The target, a rhodanese domain-containing protein from the fungal group Dikarya: MANVSDLKYITVATLREWLKKGKSASNDKFAIVDVRDSDYAGGHIKGCLHFPSGNFYNSLSELKDTLVQRNARDVVIHCAMSQSRAPKAALTFMKETAGLEHPFRVWVLKGGFTKWVMEYGEDSEVTEDYDRRFWDDDY

The starting design, a 90-residue minibinder: QGLTEPVVEDIMSIAGDFAPEYAGTPEMLEFRRLLLEDPAAAVELFKGFPRELQRALLRALKFYVAVAKGEQRRIAREIFQGLVRAYRAQ

Co-folded model of the target and the binder:
Amino acid sequence: MANVSDLKYITVATLREWLKKGKSASNDKFAIVDVRDSDYAGGHIKGCLHFPSGNFYNSLSELKDTLVQRNARDVVIHCAMSQSRAPKAALTFMKETAGLEHPFRVWVLKGGFTKWVMEYGEDSEVTEDYDRRFWDDDY
Amino acid sequence: QGLTEPVVEDIMSIAGDFAPEYAGTPEMLEFRRLLLEDPAAAVELFKGFPRELQRALLRALKFYVAVAKGEQRRIAREIFQGLVRAYRAQ
């Protein structure tokens, strides 16, 4: 039974290498799932699938079909910080896909999109729709 | 006039990702309720929050206001501006 201690994490540096090579560390196809809600703005990782956390459970069938069609074996899930929404989504995904003919390796992106954008936001080869104005916290 | 239930759920979900140690606490539940029913009181309650929680709520509202439209955006923007003023006054 999957629980929070079973979650595996991937760093932004490792995921960037996967994007550059076009394959995961296991030489498999992978997918990136961004579960941000209204905060899906200021950029996103190139090629990510957007499945907002607020409707994640109800959209699982669509997500599973997409991942199977793409033959994705590694699934990287993230939100803004990967501290709440992405861990919960990853656990839900693991529980709901256990025992399927198409097994998945599930990863949570450590630091979420916030860490990604600080490191790679201006690199258009790996980040789409970057907008610096969203990341200036001038209060 | 307050924000609608779906908008509040969106904002609180985002804030919970930025400050997960505060999710489900009595003060966060009360803040959530006040966003629905009495935004001026929400601004007052916010003044007593730890700085990290204040920043998480500001970020959540900033994102929502940036992408929202219509009356909910207007209300959220007024709340956001009230929170910014309260934050800077400390």

The site on the target is mostly loop. It takes in D37 to A41, the segment from C79 to R85, and the acidic tail running from F134 to Y139, with T114 nearby. The binder lays helix 1 across the first two stretches, while helices 4 and 5 face the tail and helix 4 also reaches S38 to A41.

Every structure and outcome here is a prediction, and none rests on a binding measurement. Each round makes one or more swaps in the binder and compares the result with the baseline, the best design up to that point.

## Round 1: D10V

What does D10V do in helix 1, where the aspartate rests against target S38 and hydrogen bonds to its side chain and backbone?

The variant ranks far worse, and no reliable bound arrangement emerges. Valine's side chain cannot form hydrogen bonds, so the loss of the polar link to S38 is the likely cause. D10 stays.

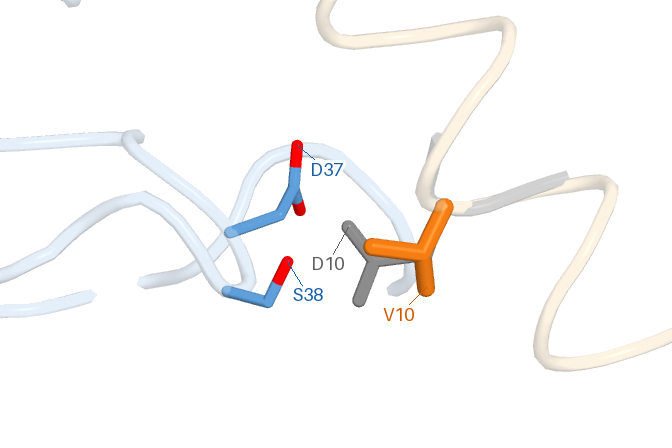
D10V near target D37 and S38, overlaid on the earlier design's pose, with the old side chain gray, the new one orange and target residues blue. These views use one predicted model apiece and draw its polar contacts as dashes; the text goes by what most predictions agree on, which may be fewer bonds.

## Round 2: Y87F

Binder Y87, in helix 5, lies against target Y139. What happens when Y87F removes its hydroxyl?

The design ranks about the same, and the baseline is unchanged. F87 still meets Y139, which suggests that the ring makes this contact and the hydroxyl adds little.

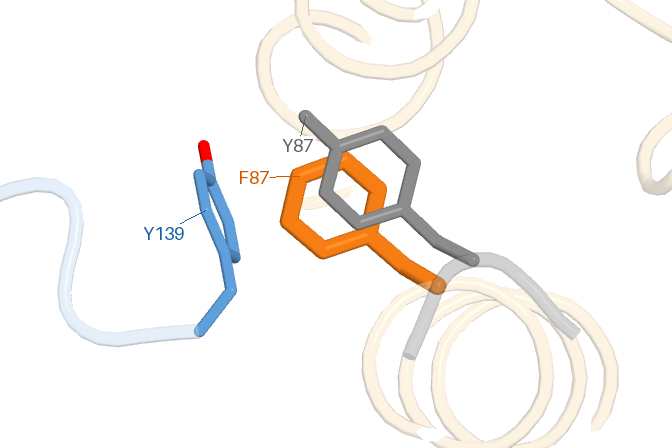
Y87F beside target Y139.

## Round 3: I14K

How does the design fare with I14K, which replaces a helix 1 side chain resting on target S38 and D39?

It is a far poorer predicted binder, with no dependable placement on the target. Lysine might seem a good partner for D39, but target R85 is also close. Trading compact, nonpolar packing for a long, charged chain probably suits this spot badly. I14 is kept.

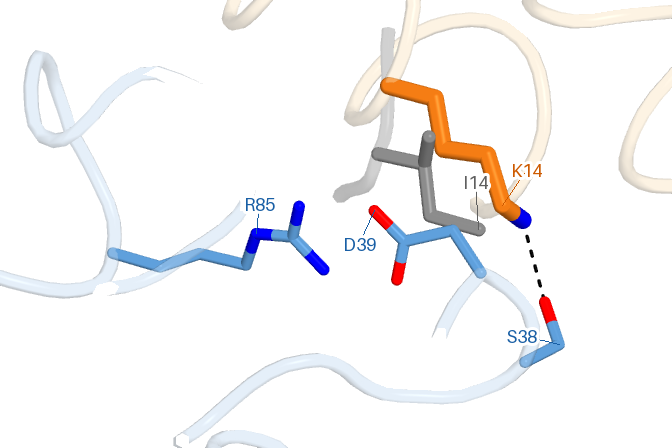
I14K with target S38, D39 and R85.

## Round 4: D17S

Binder D17, in helix 1, sits against target C79, M81 and R85. It hydrogen bonds to the backbone of A80, M81, Q83 and S84, bonds to Q83 through its own backbone, and forms a salt bridge with R85. What follows from D17S?

The swap is computed to be strongly unfavorable and is dropped, as the model cannot settle on a complex. A loop offering backbone NH groups beside an arginine is a natural cradle for a negative charge, which the short, neutral serine presumably cannot replace.

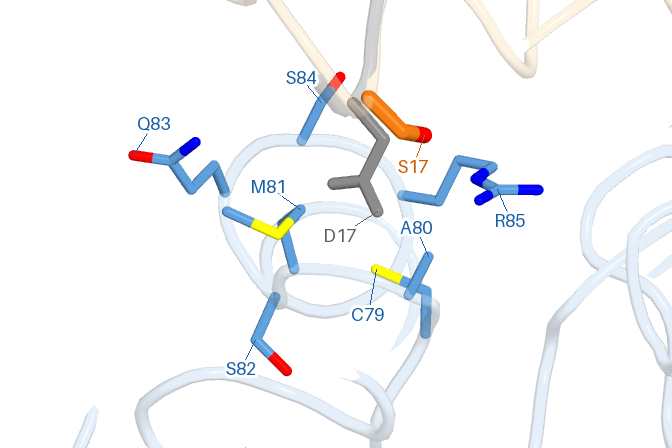
D17S overlaid on the earlier pose, with target C79 to R85.

## Round 5: M12L

What is the effect of M12L, at a helix 1 position that makes no lasting contact with the target?

It comes out far ahead in the prediction and becomes the baseline. L12 does not engage the target either, though binder S13 now rests on target R85 and binder I14 leaves S38. These small shifts do not explain so large a gain. Leucine may steady helix 1 within the binder's own fold.

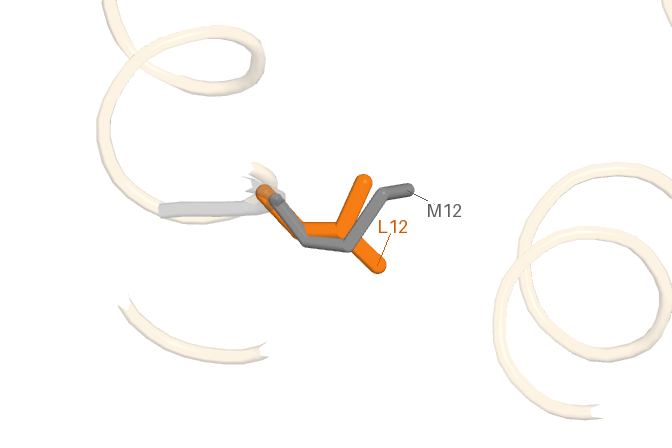
M12L, with no target residue near enough to draw.

## Round 6: D17V

What if D17V puts a nonpolar side chain where the aspartate bonds to the backbone of the target's A80 to S84 loop and pairs with R85?

The variant is predicted to bind far worse and finds no convincing position on the target. Like serine, valine lacks the charge, and it also gives the loop's backbone no side-chain hydrogen bond partner. The baseline keeps D17.

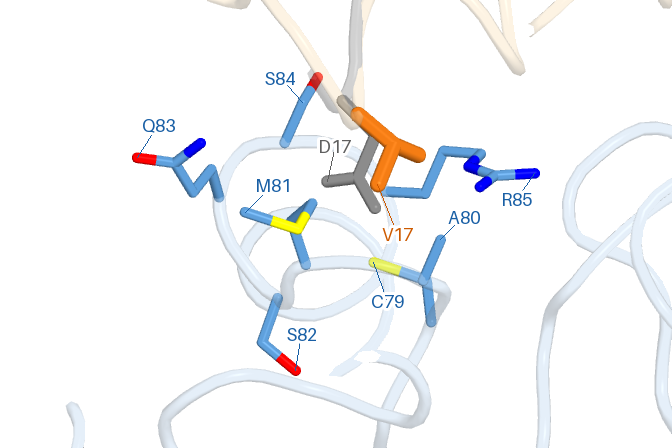
D17V overlaid on the earlier pose, with target C79 to R85.

## Round 7: S13G

Binder S13, in helix 1, now leans on target R85. How does S13G, which removes the side chain, compare?

It ranks better and joins M12L in the baseline. The backbone of G13 hydrogen bonds to R85, and binder D10 now lies near the like-charged target D37. Glycine usually weakens a helix, but here it seems to make room for the arginine to reach the main chain, outweighing any repulsion between the acids.

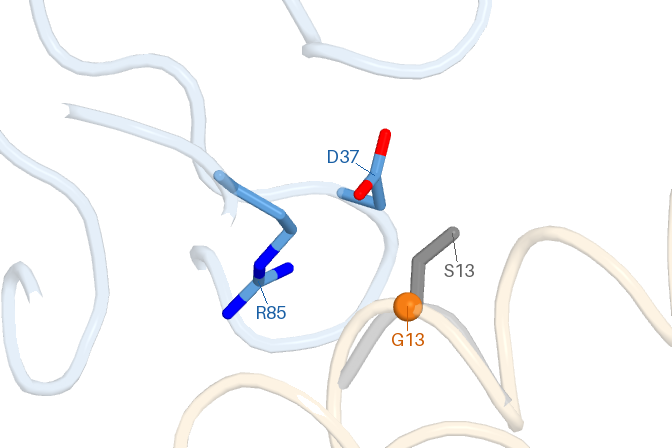
S13G with target D37 and R85.

## Round 8: R55A

What comes of R55A in helix 4, where the arginine has no regular partner on the target?

The prediction is essentially level with the baseline, so the swap is not adopted. A55 only grazes target Y139. The arginine apparently contributes little, even with the acidic tail nearby.

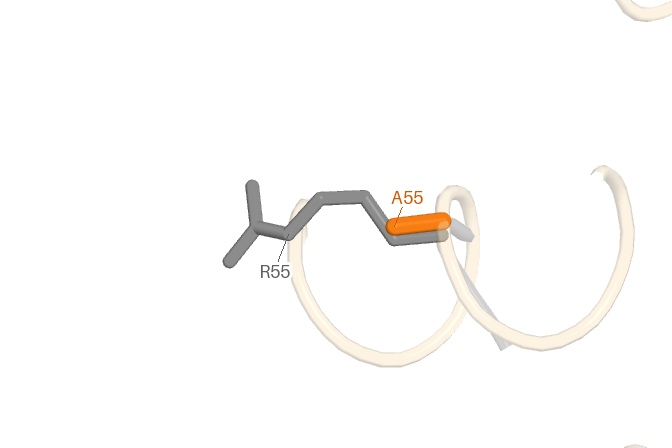
R55A, with no target residue close enough to show.

## Round 9: F63M

Binder F63, in helix 4, nestles among target D39, A41, F134 and W135. How does F63M, another nonpolar side chain, perform there?

It comes out far behind in the prediction, and F63 remains. M63 still touches D39, F134 and W135 but loses A41. A broad, rigid ring probably fills this partly aromatic hollow better than a slim, flexible chain.

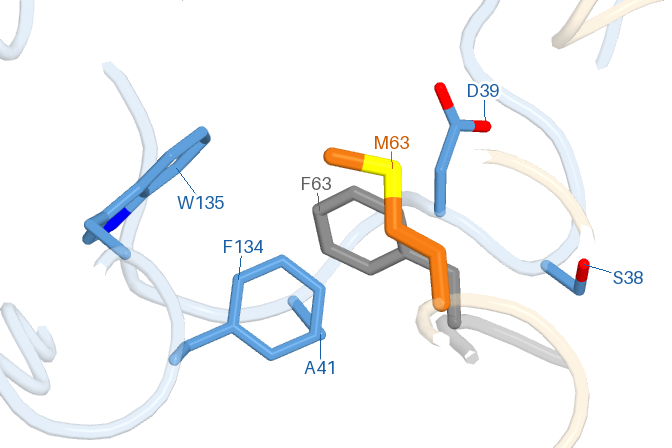
F63M among target S38, D39, A41, F134 and W135.

## Round 10: G16E+K62R

Binder G16, in helix 1, only brushes target S84. K62, in helix 4, hydrogen bonds to the backbone of target D136, forms a salt bridge with D137 and lies on Y139. What does G16E+K62R bring?

The pair ranks much like the baseline and is set aside. E16 still only brushes S84. R62 keeps the salt bridge and the Y139 contact, packs against F134 and D137, and moves its backbone bonding to R133 and F134. Meanwhile, binder R59 loses its salt bridge to D137. Gains and losses may cancel, though neither swap is tested alone.

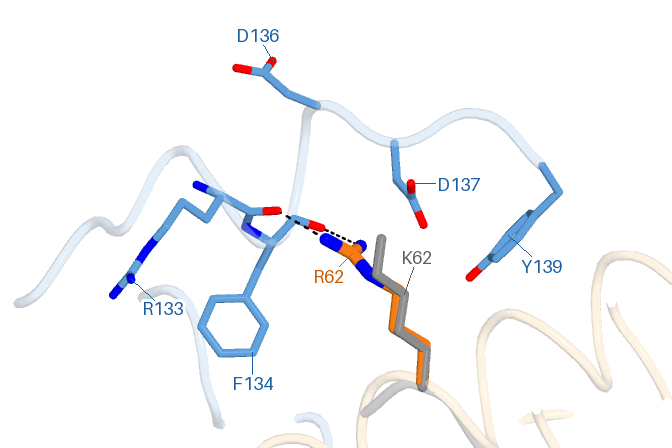
K62R with target R133, F134, D136, D137 and Y139.

## Round 11: R59L+F63L

In helix 4, R59 forms a salt bridge with target D137, and F63 sits among D39, A41, F134 and W135. Where does R59L+F63L leave the design?

It is a much poorer predicted binder, and neither swap is kept. L59 gives up the salt bridge and bonds to Y139 through its backbone, while L63 retains only D39 and F134. Binder K62 settles against D137 but loses its bond to D136, A66 leaves F134, and Y87 leaves Y139. An underfilled hollow would agree with round 9, but the lost charge could also contribute.

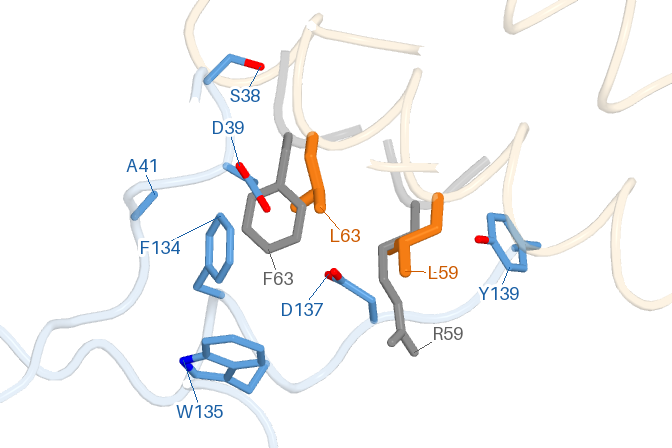
R59L+F63L with target S38, D39, A41, F134, W135, D137 and Y139.

## Round 12: F18N+A66L

Binder F18, in helix 1, covers target A80 and M81, and A66, in helix 4, touches F134. What results from F18N+A66L, which shrinks one and enlarges the other?

The combination is computed to be highly unfavorable and is discarded. N18 touches only M81, while L66 reaches R133 as well as F134. Binder V67 gains F134 and V84 gains Y139, but D10 moves away from D37 and loses its packing and backbone hydrogen bond with S38. The lost ring, the added bulk or both may be shifting the binder's seat.

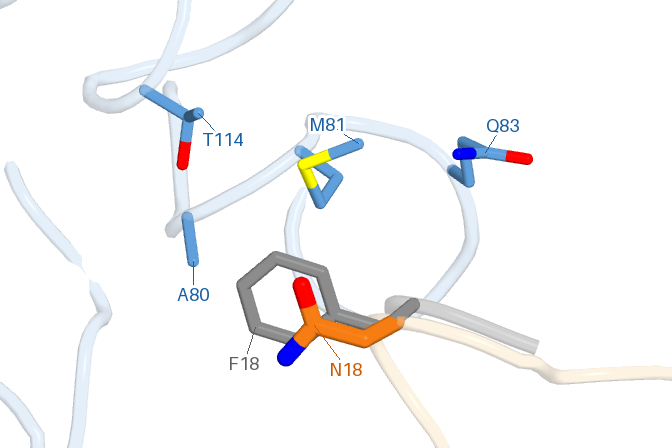
F18N with target A80, M81, Q83 and T114.

## Round 13: D17S

Binder D17 still bonds to the target's A80 to S84 loop and pairs with R85. How does D17S play out with M12L and S13G in place?

Once more it ranks far worse, without a trustworthy complex. The gains at positions 12 and 13 apparently cannot make up for the missing carboxylate, and D17 stays.

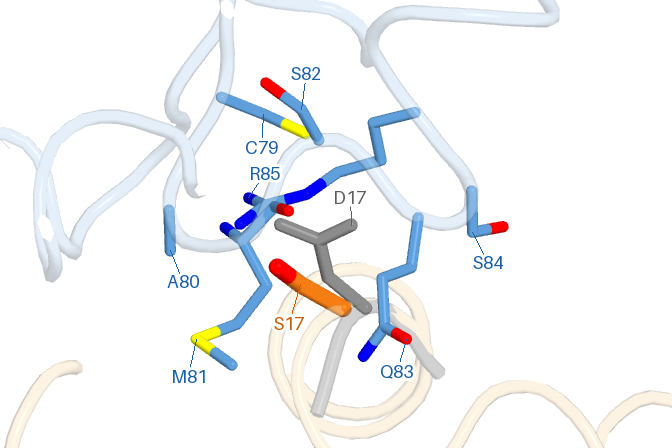
D17S overlaid on the preceding design's pose, with target C79 to R85.

## Round 14: R88N

What changes with R88N in helix 5, where the arginine lies against target Y139?

Predicted binding hardly moves, and the baseline stands. N88 hydrogen bonds to the backbone of Y139, while binder Y87 loses touch with that residue. This looks like an even trade, and it suggests that the arginine is dispensable.

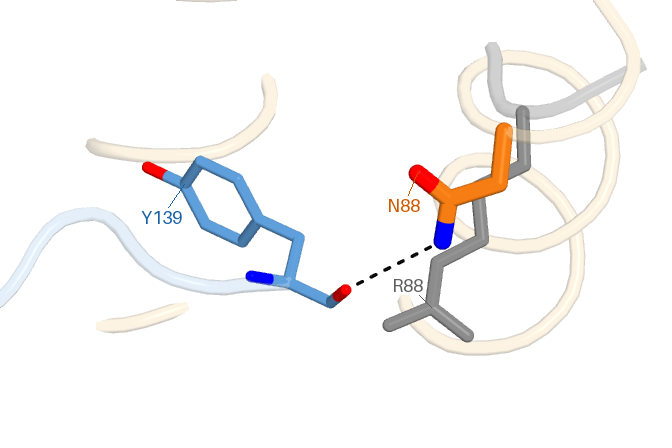
R88N beside target Y139.

## Round 15: R88W

What about R88W, which exchanges the same arginine resting on target Y139 for a large aromatic ring?

This variant is predicted to bind worse and is not carried forward. W88 also lies against Y139, so the contacts do not account for the drop. A bulky, nonpolar group may simply fit poorly at this edge of the interface.

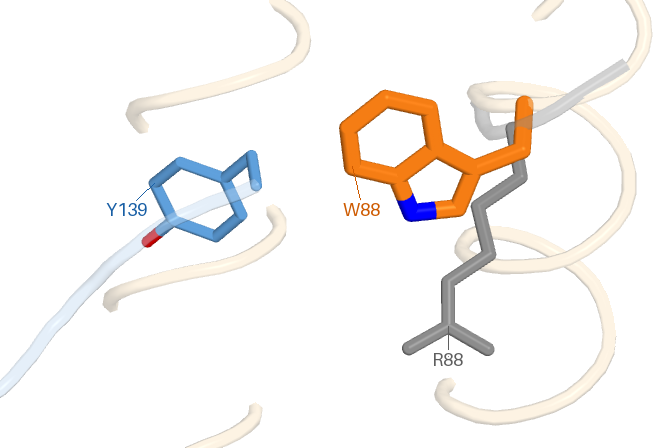
R88W beside target Y139.

## Round 16: D17T

D17T offers both a hydroxyl and a methyl group in place of the aspartate held by target R85 and the A80 to S84 backbone. How does it do?

It falls far behind in the prediction, and its placement on the target is uncertain. Serine, valine and threonine all lack the carboxylate, which points to that group as what the loop needs. D17 is retained.

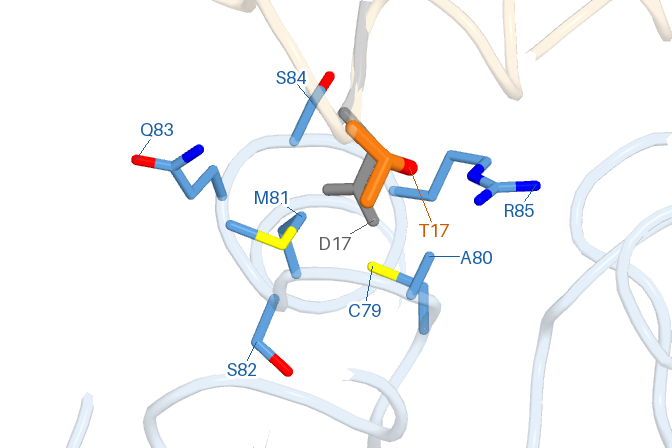
D17T overlaid on the earlier pose, with target C79 to R85.

## Round 17: F18Y+R88D

Binder F18 rests on target A80 and M81, and R88 on target Y139. What is the outcome of F18Y+R88D, which adds a hydroxyl to one and reverses the charge of the other?

The pair comes out ahead in the prediction, and both swaps enter the baseline. Y18 keeps the packing and adds a hydrogen bond to target T114, while D88 has no lasting target contact. The tail also rearranges. Binder R59 trades its D137 salt bridge for a bond to the D138 backbone and contact with Y139, and K62 moves its backbone bonding from D136 to Y139. The T114 bond is a plausible source of the gain, but the two swaps cannot be credited separately.

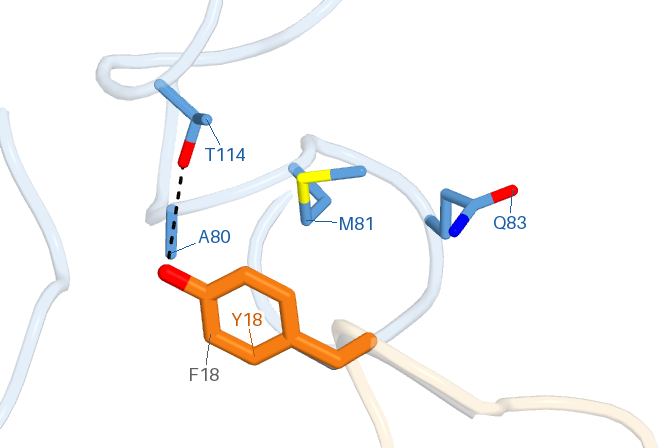
F18Y with target A80, M81, Q83 and T114.

## Round 18: G13Y+R59F

The backbone of binder G13 bonds to target R85, while R59 bonds to the D138 backbone and lies on Y139. What happens when G13Y+R59F places a ring at each position?

The design ranks far worse, with no credible bound structure, and the baseline holds. Tyrosine could crowd R85, and phenylalanine removes a positive hydrogen bond donor beside the acidic tail. Either or both could be responsible.

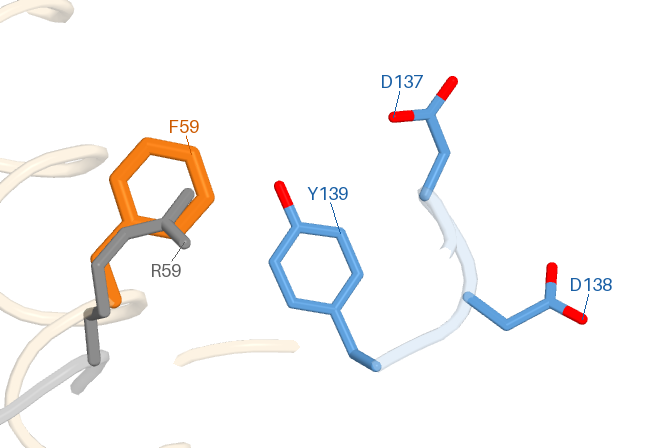
R59F with target D137, D138 and Y139.

## What this target wants

The best design overall carries M12L+S13G+F18Y+R88D. It ranks far better than the start, and its interface is modelled with confidence.

Its sequence: QGLTEPVVEDILGIAGDYAPEYAGTPEMLEFRRLLLEDPAAAVELFKGFPRELQRALLRALKFYVAVAKGEQRRIAREIFQGLVRAYDAQ

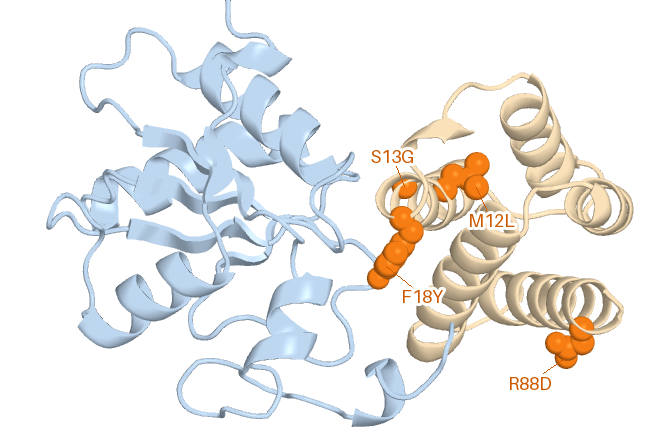
The whole final complex, with the target pale blue, the binder pale orange and the side chains that differ from the start as orange spheres.

In helix 1, the predictions most clearly favor an aspartate at binder position 17, cradled by the target's C79 to R85 segment. Around it, they favor D10 for hydrogen bonding to S38, a nonpolar I14 against D39 and R85, and glycine at 13 to give R85 access to the backbone. Position 18 appears to suit a ring over A80 and M81, with tyrosine also reaching T114. Leucine at 12 brings a large predicted gain without touching the target, so positions outside the interface deserve attention too.

In helix 4, the predictions favor phenylalanine at 63, against target A41, F134 and W135. Positive side chains at 59 and 62 complement the acidic tail, and the best design keeps a small A66 against F134, although these positions are only ever changed alongside others. Binder L58, F80 and Y87 pack around target Y139. Positions 55, 87 and 88 allow some latitude, accepting alanine, phenylalanine and asparagine respectively with little predicted change.

The swaps to avoid, on this computed evidence, are small neutral side chains at 17, valine at 10, lysine at 14, a nonaromatic replacement at 63 and tryptophan at 88. Bulk at 13 or 66, loss of the ring at 18 and loss of the charge at 59 also call for caution, since each appears only in a pair that ranks far worse.